Engineer: The target is an NlpC/P60 family protein from an Actinomycetes bacterium, possibly a single domain of it: MRRPLIAVVLACLFSPAAQARVAPPPAPKRRPARLAHRVVAFAKHQLGVRYRWGGISRRTGFDCSGLVYAAYRSIGRKVPHSTWGQMALGVRVRFPRLRPGDLVFTNGGGHVVLVVSRRAAIQAPHTGARVSYVSLRSLRGEMVAARRLLR

The starting minibinder is: DVIDLLNEENFSEAFEKYKKITAEDDGFDEEFEKEVGKKFKKLAKKLGIKYIKVESESDVFEMFSKLIKKEKQ

The two are predicted to dock like this:
């Protein structure tokens, strides 16, 4: 039985409209490249952690969307723990334009990897395996979508 | 629910429902995924398709893809 934890979290995240009435200068935004570097750094720290279906943490292990979930949570960005939910976020990216932090979806949308360079991604691949690098070239023929959450 | 749609062999709707509810949750429902896997095994035997033990979203996706392909035949 699933619990509506999302509803509780969403209620906590929405501030009252008082900020809209008195609009202070926007806080300095982190540059997307710095946030992408932090997401990638998080993923690199997970190299070698075992795969676990349903996992979202180093302690329990990760599944593919769980690694992405945890990496983006590390910079304060909430994403759903599902490939379909993640594939609906951000903006479309074409293969030659992939950058660190981008998400690449394969296996008809059932798998996701986190881009860490022009040539490589990190993934939690399957049971019996560990968080590891994968070549983006090796995935090109299986890619069904790529998304950029950090603009 | 997803189990009811699988029992009705309405695989396209079952998949859309599966995707919707798993995109809305921030937690993993082990009991739900186990029940889906049990239905997959039973359906694979009934329909003469290869069963894939579900250990990833990719496995779920592949099983739904096979079932939907049979639905359209």
């Amino acid at each position: 039985m699933r619990r509506p934890l999302i509803a509780v979290v969403l209620a906590c995240l929405f501030s009252p409209a008082a900020q809209a009435r008195v609009a202070p200068p926007p806080a300095p935004k982190r540059r997307p490249a710095r946030l992408a570097h932090r997401v990638v750094a998080f993923a690199k720290h997970q190299l070698g952690v075992r795969y676990r279906w349903g996992g979202i943490s180093r302690r329990t292990g990760f599944d593919c969307s769980g690694l992405v979930y945890a990496a983006y949570r590390s910079i304060g960005r909430k994403v759903p723990h599902s490939t379909w939910g993640q594939m609906a976020l951000g903006v479309r990216v074409r293969f030659p334009r992939l950058r660190p932090g981008d998400l690449v979806f394969t296996n008809g949308g059932g798998h996701v990897v986190l881009v860490v360079s022009r040539r490589a991604a990190i993934q939690a691949p399957h049971t019996g395996a560990r968080v590891s690098y994968v070549s983006l070239r090796s995935l090109r023929g299986e890619m069904v979508a790529a998304r950029r959450l950090l603009r | 629910d997803v189990i009811d749609l699988l029992n009705e062999e309405n695989f396209s709707e079952a998949f859309e429902k599966y995707k919707k509810i798993t995109a809305e949750d921030d937690g993993f429902d082990e009991e739900f995924e186990k029940e889906v896997g049990k239905k997959f095994k039973k359906l694979a035997k009934k329909l003469g398709i290869k069963y894939i033990k579900v250990e990833s979203e990719s496995d779920v996706f592949e099983m739904f893809s096979k079932l939907i392909k049979k639905e359209k035949q």

Where do they meet?

Analyst: Mostly on target loops and short helical stretches. Binder F28, E33 and V54 lie against target W53, and binder K19 and F61 against target W84. Binder E55, E57 and S58 supply hydrogen bonds. All structures and outcomes here are model predictions, and experiments could disagree.

Engineer: What about A23E/F28M? Binder A23 grazes target P80, S82 and G85, while loop residue F28 rests on target W53 and G54.

Analyst: Computed binding goes down sharply, and no reliable pose emerges. Crowding by glutamate or loss of the aromatic ring could be responsible.

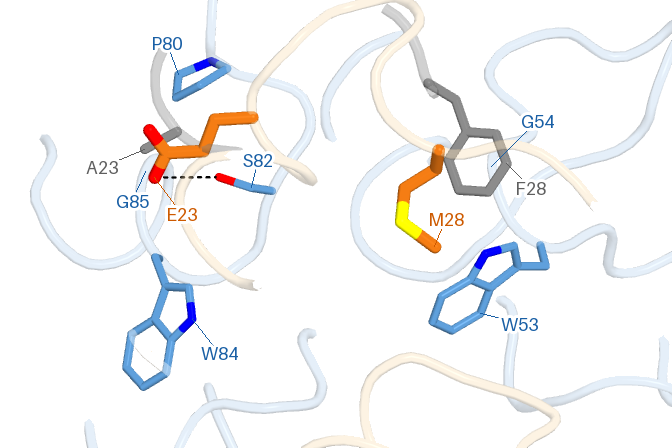
A23E/F28M near target W53, G54 and P80, with old side chains gray, new ones orange and target residues blue. Only one of the repeated predictions is pictured each time, with dashes for its possible hydrogen bonds; some don't hold up in repeat predictions, and the text doesn't count them.

Engineer: And D26E/V54P, both in binder loops? D26 brushes target Y69, and V54 sits against target W53.

Analyst: Predicted affinity is higher, so this becomes the reference. E26 forms a salt bridge with target K78. P54 stays against W53, where binder V60 takes over from E57. Glutamate's reach or proline's rigidity may help, but their effects aren't separated.

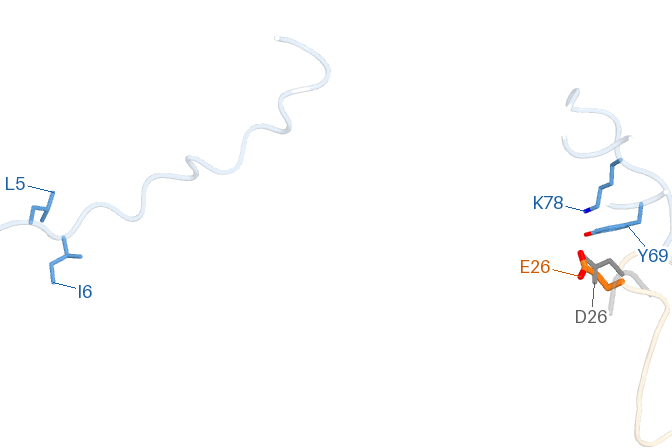
D26E with target Y69 and K78.

Engineer: How does E24D/E57L fare? Binder E24 hardly reaches target P80. E57, in helix 4, hydrogen-bonds to target S65 and T83, near the like charge of D63.

Analyst: It is predicted to be strongly deleterious, with no dependable pose. Leucine's side chain cannot make those bonds, which may outweigh any relief from repulsion, though E24D could contribute.

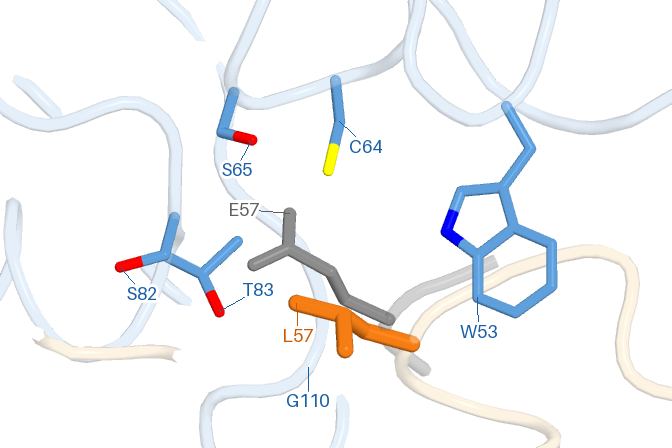
E57L with target S65, S82 and T83.

Engineer: Take T22L/E57M. Binder T22, in helix 2, has a backbone hydrogen bond to target S82, and E57 bonds to S65 and T83.

Analyst: Predicted affinity is much lower, and the binder's placement is uncertain. Both replacements put hydrophobic groups beside polar partners, so either could be at fault.

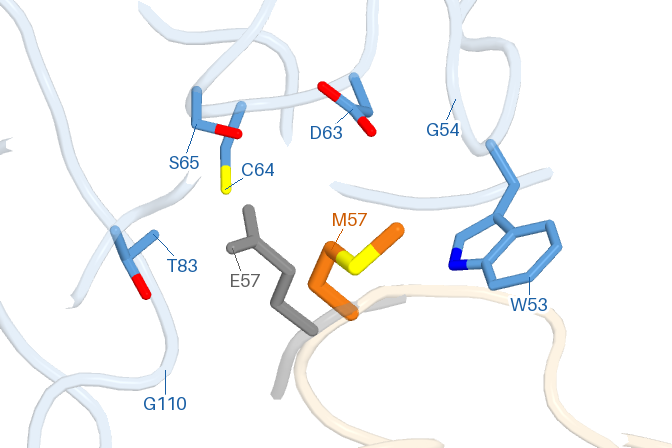
E57M with target D63, S65 and T83.

Engineer: What if position 57 stays acidic, in E55G/E57D? Binder loop residue E55 lies on target T127 and bonds to Y51 through the backbone.

Analyst: The pair is predicted to be neutral, and the reference stays. G55 keeps the Y51 bond. D57 loses S65 but still bonds to T83, and it nestles against W84 and G110. A shorter carboxylate apparently suffices in this combination.

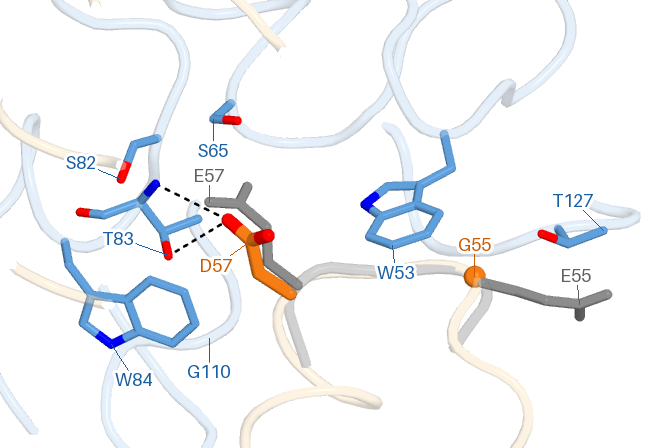
E55G/E57D with target T83, W84, G110 and T127.

Engineer: What does F61Y do? Binder F61, in helix 4, now rests on target G109 and G110.

Analyst: It is predicted to boost binding and joins D26E/V54P in the reference. Y61 lies against target W84, N107 and G108. Binder F15 also gains contact with W84, while T22 hydrogen-bonds to S82 and E55 to T127. The new hydroxyl has no evident bonding partner, so the gain may come from better seating.

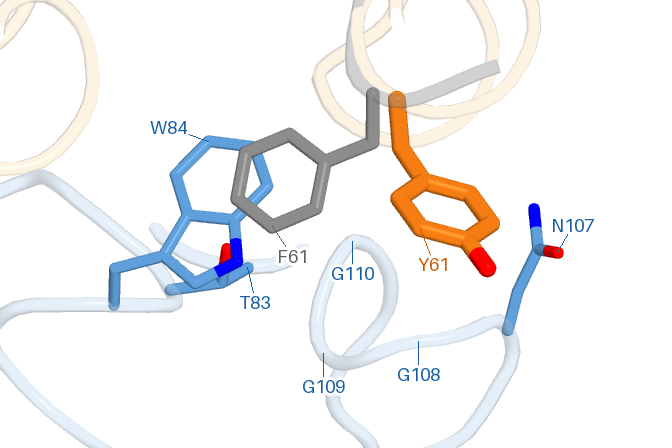
F61Y with target W84, N107 and G108.

Engineer: Consider E57G/S58A. Binder E57 bonds to target S65 and T83, and S58 to N107 and, backbone to backbone, G110.

Analyst: Computed binding goes far down, leaving no trustworthy pose. Both polar side chains are gone, which probably removes anchoring at the start of helix 4.

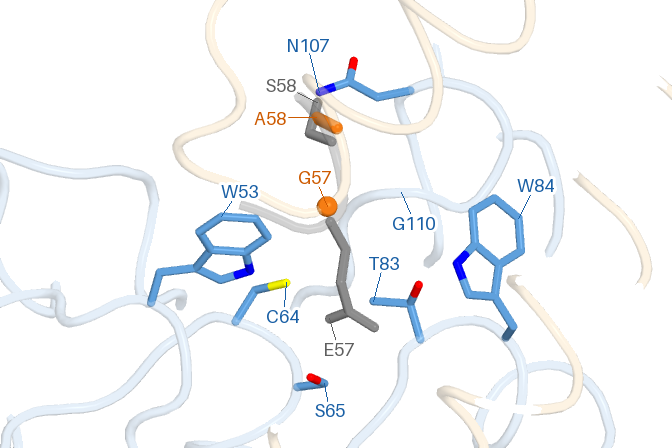
E57G/S58A with target S65, T83, N107 and G110.

Engineer: And T22V alone? Binder T22 hydrogen-bonds to target S82.

Analyst: This replacement is predicted to diminish binding greatly, and the pose is unresolved. Valine has nearly threonine's shape, with a methyl in place of the hydroxyl, so the lost hydrogen bond is the likely cause.

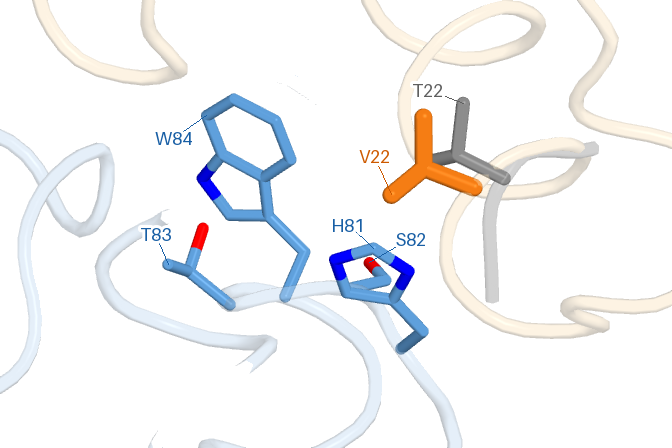
T22V, overlaid on the earlier design's pose, with target S82 and T83.

Engineer: How about T22V/S58A, at the binder residues bonding to target S82 and N107?

Analyst: Predicted affinity is far lower, again without a credible pose. T22V does that by itself, so the cost of S58A remains unknown.

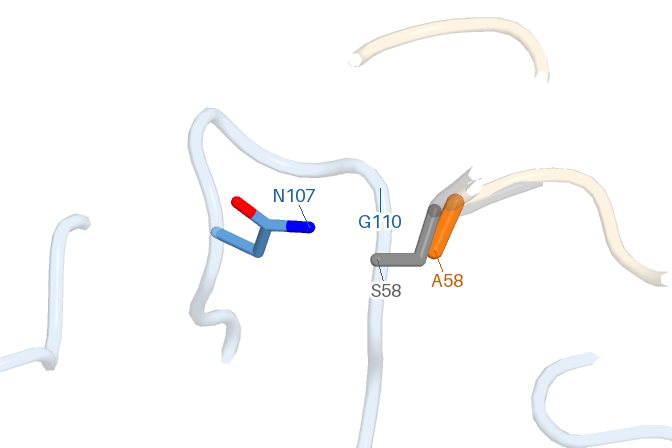
S58A, overlaid on the earlier design's pose, with target N107 and G110.

Engineer: What happens with E55K? Binder E55 bonds to target T127 and has that backbone bond to Y51.

Analyst: Computed binding goes down steeply. K55 still touches T127, with a backbone bond, but the Y51 bond disappears, and binder E57 loses a bond to T83 and its contact with G110. Since glycine is tolerated alongside E57D, lysine's charge or length may matter more than the missing glutamate.

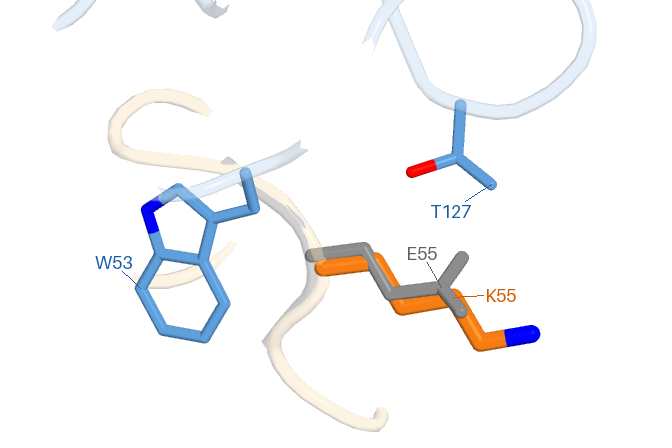
E55K with target W53 and T127.

Engineer: And E57G by itself, at the binder residue holding target S65 and T83?

Analyst: It is predicted to be highly deleterious. G57 only skims target W53, W84 and G110. Together with the aspartate, leucine and methionine candidates, this suggests a need for a hydrogen-bond acceptor, though glycine may also loosen the helix.

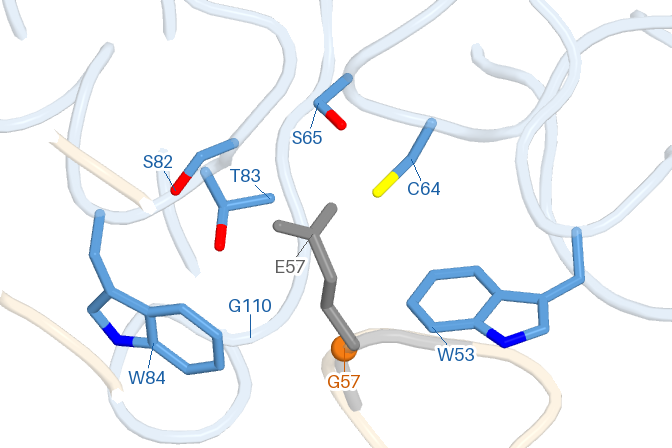
E57G with target S65, T83, W84 and G110.

Engineer: What about P54K? Binder P54 sits against target W53.

Analyst: Predicted affinity is markedly lower. K54 scarcely meets W53, and neighbouring E55 loses its T127 bond, although binder V60 gains contact with W84. Valine and proline both fit against W53, so a compact nonpolar side chain seems preferred.

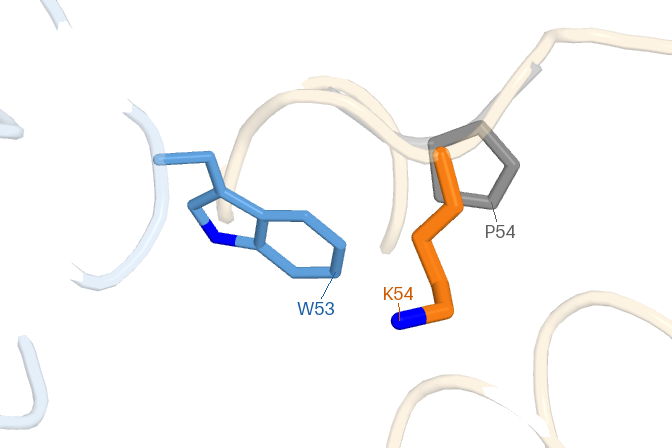
P54K with target W53.

Engineer: Binder V60, in helix 4, also leans on target W53. How does V60E do?

Analyst: Computed binding goes down heavily, with no settled pose. Pressing a carboxylate against the tryptophan probably costs hydration and offers little in return.

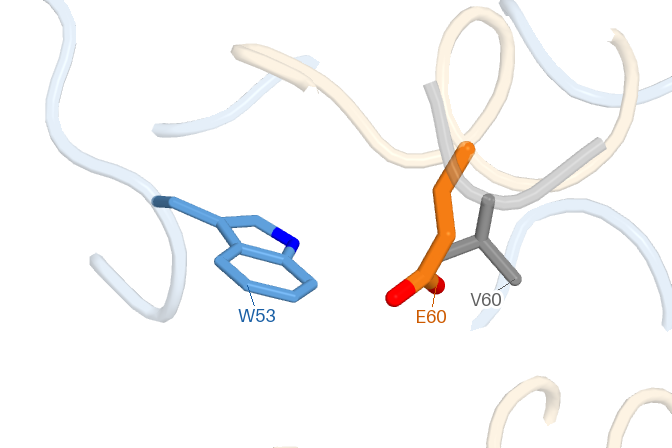
V60E, overlaid on the earlier design's pose, with target W53.

Engineer: Take E57G/E71A. Binder E57 bonds to target S65 and T83, while E71, late in helix 4, has no lasting target contact.

Analyst: The pair is predicted to diminish binding severely. A71 stays clear of the target, and G57 makes only glancing contacts. Binder E26 pairs with target K78, and S58 rests on N107, but neither appears to offset E57G.

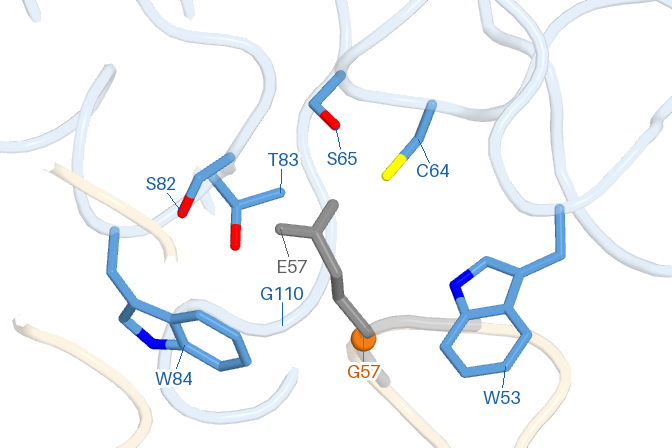
E57G with target S65, S82 and T83.

Engineer: And T22V/E57G, at the binder's links to target S82, S65 and T83?

Analyst: Predicted affinity is much lower, and no convincing pose remains. Each replacement is costly alone, and together they presumably leave this polar patch unanchored.

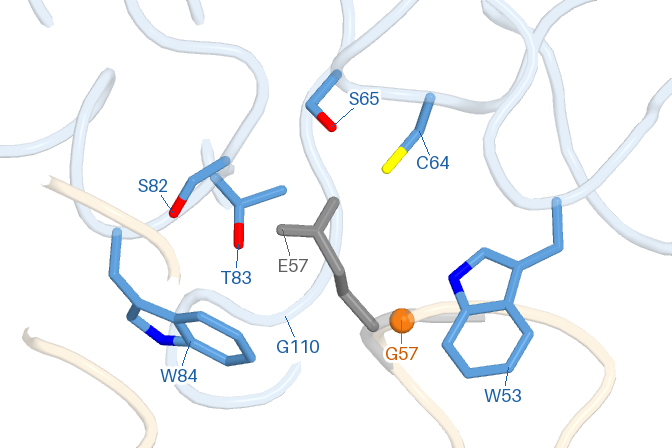
E57G, overlaid on the earlier design's pose, with target S65, S82 and T83.

Engineer: What does K46E do? Binder K46, in helix 3, has no persistent target contact.

Analyst: It is predicted to be neutral and isn't carried forward. E46 stays off the target too, which probably explains why reversing the charge matters so little.

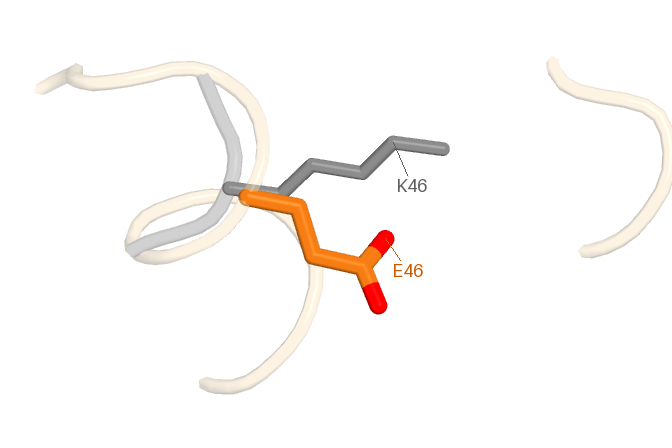
K46E, with no target residue close enough to draw.

Engineer: How about E9G/T22V? Binder loop residue E9 has no stable target contact, and T22 bonds to target S82.

Analyst: Computed binding goes down by a wide margin, and the pose is in doubt. T22V is enough to explain that, so little can be said about E9G.

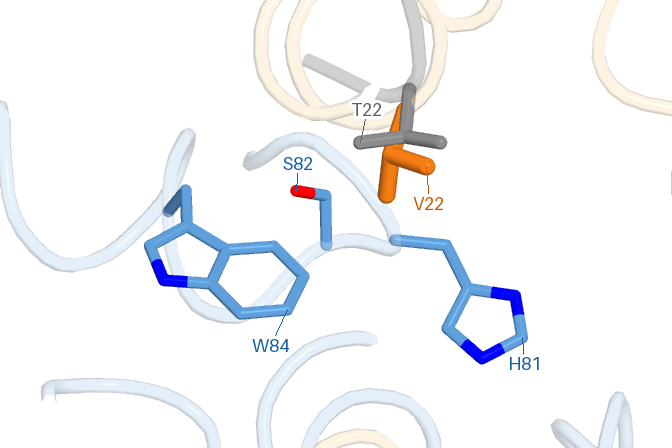
T22V, overlaid on the earlier design's pose, with target H81, S82 and W84.

Engineer: And K19L/G27S? Binder K19, in helix 2, lies along target W84, and loop residue G27 grazes target H81.

Analyst: The predicted effect is strongly deleterious, and the binder shifts. L19 still meets W84, while S27 has no regular contact. Binder Y61 gains a bond to T83, but F15 leaves W84, and the bonds from T22 to S82 and E55 to T127 vanish. Leucine's branching or the loss of glycine's flexibility could cause the shift.

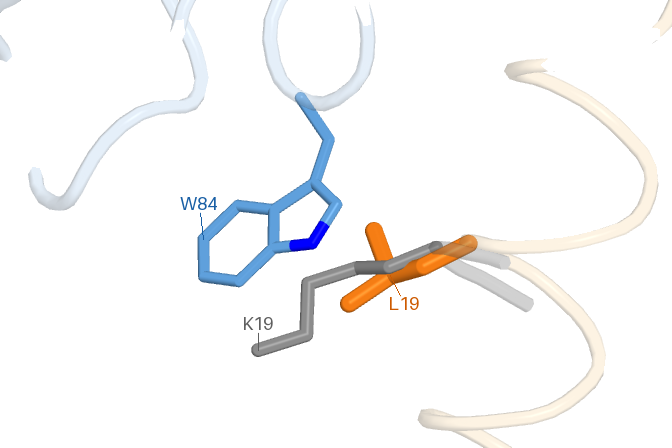
K19L with target W84.

Engineer: Which design comes out best overall?

Analyst: The one carrying D26E/V54P/F61Y, with predicted affinity far higher than at the start and a confidently modelled interface: DVIDLLNEENFSEAFEKYKKITAEDEGFDEEFEKEVGKKFKKLAKKLGIKYIKPESESDVYEMFSKLIKKEKQ

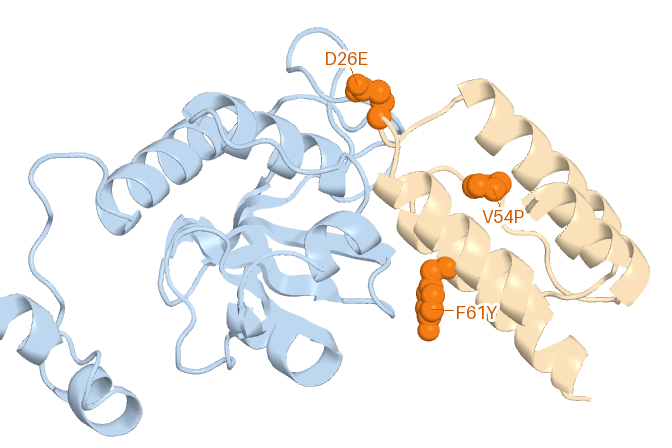
The final complex, with the target pale blue, the binder pale orange and side chains that differ from the start as orange spheres.

Engineer: So what does this target want from a binder?

Analyst: The predictions favor covering both tryptophans and satisfying the polar groups around them. Target W53 takes binder F28, E33, P54 and V60, with compact nonpolar side chains preferred at 54 and 60. Target W84 takes binder F15, K19 and Y61, where tyrosine is favored over phenylalanine.

The best-supported polar needs are threonine's hydroxyl at binder 22, for target S82, and a carboxylate at 57, for T83 and S65, despite nearby D63. Binder E55 holds target Y51 and T127, and S58 and E62 bond to N107, though neither of those two is changed alone. The E26 salt bridge is not a steady feature of the final interface.

The predictions argue against valine at 22, glycine at 57, lysine at 54 or 55, and glutamate at 60. Hydrophobic residues at 57 also look unfavorable, though they appear only in paired replacements.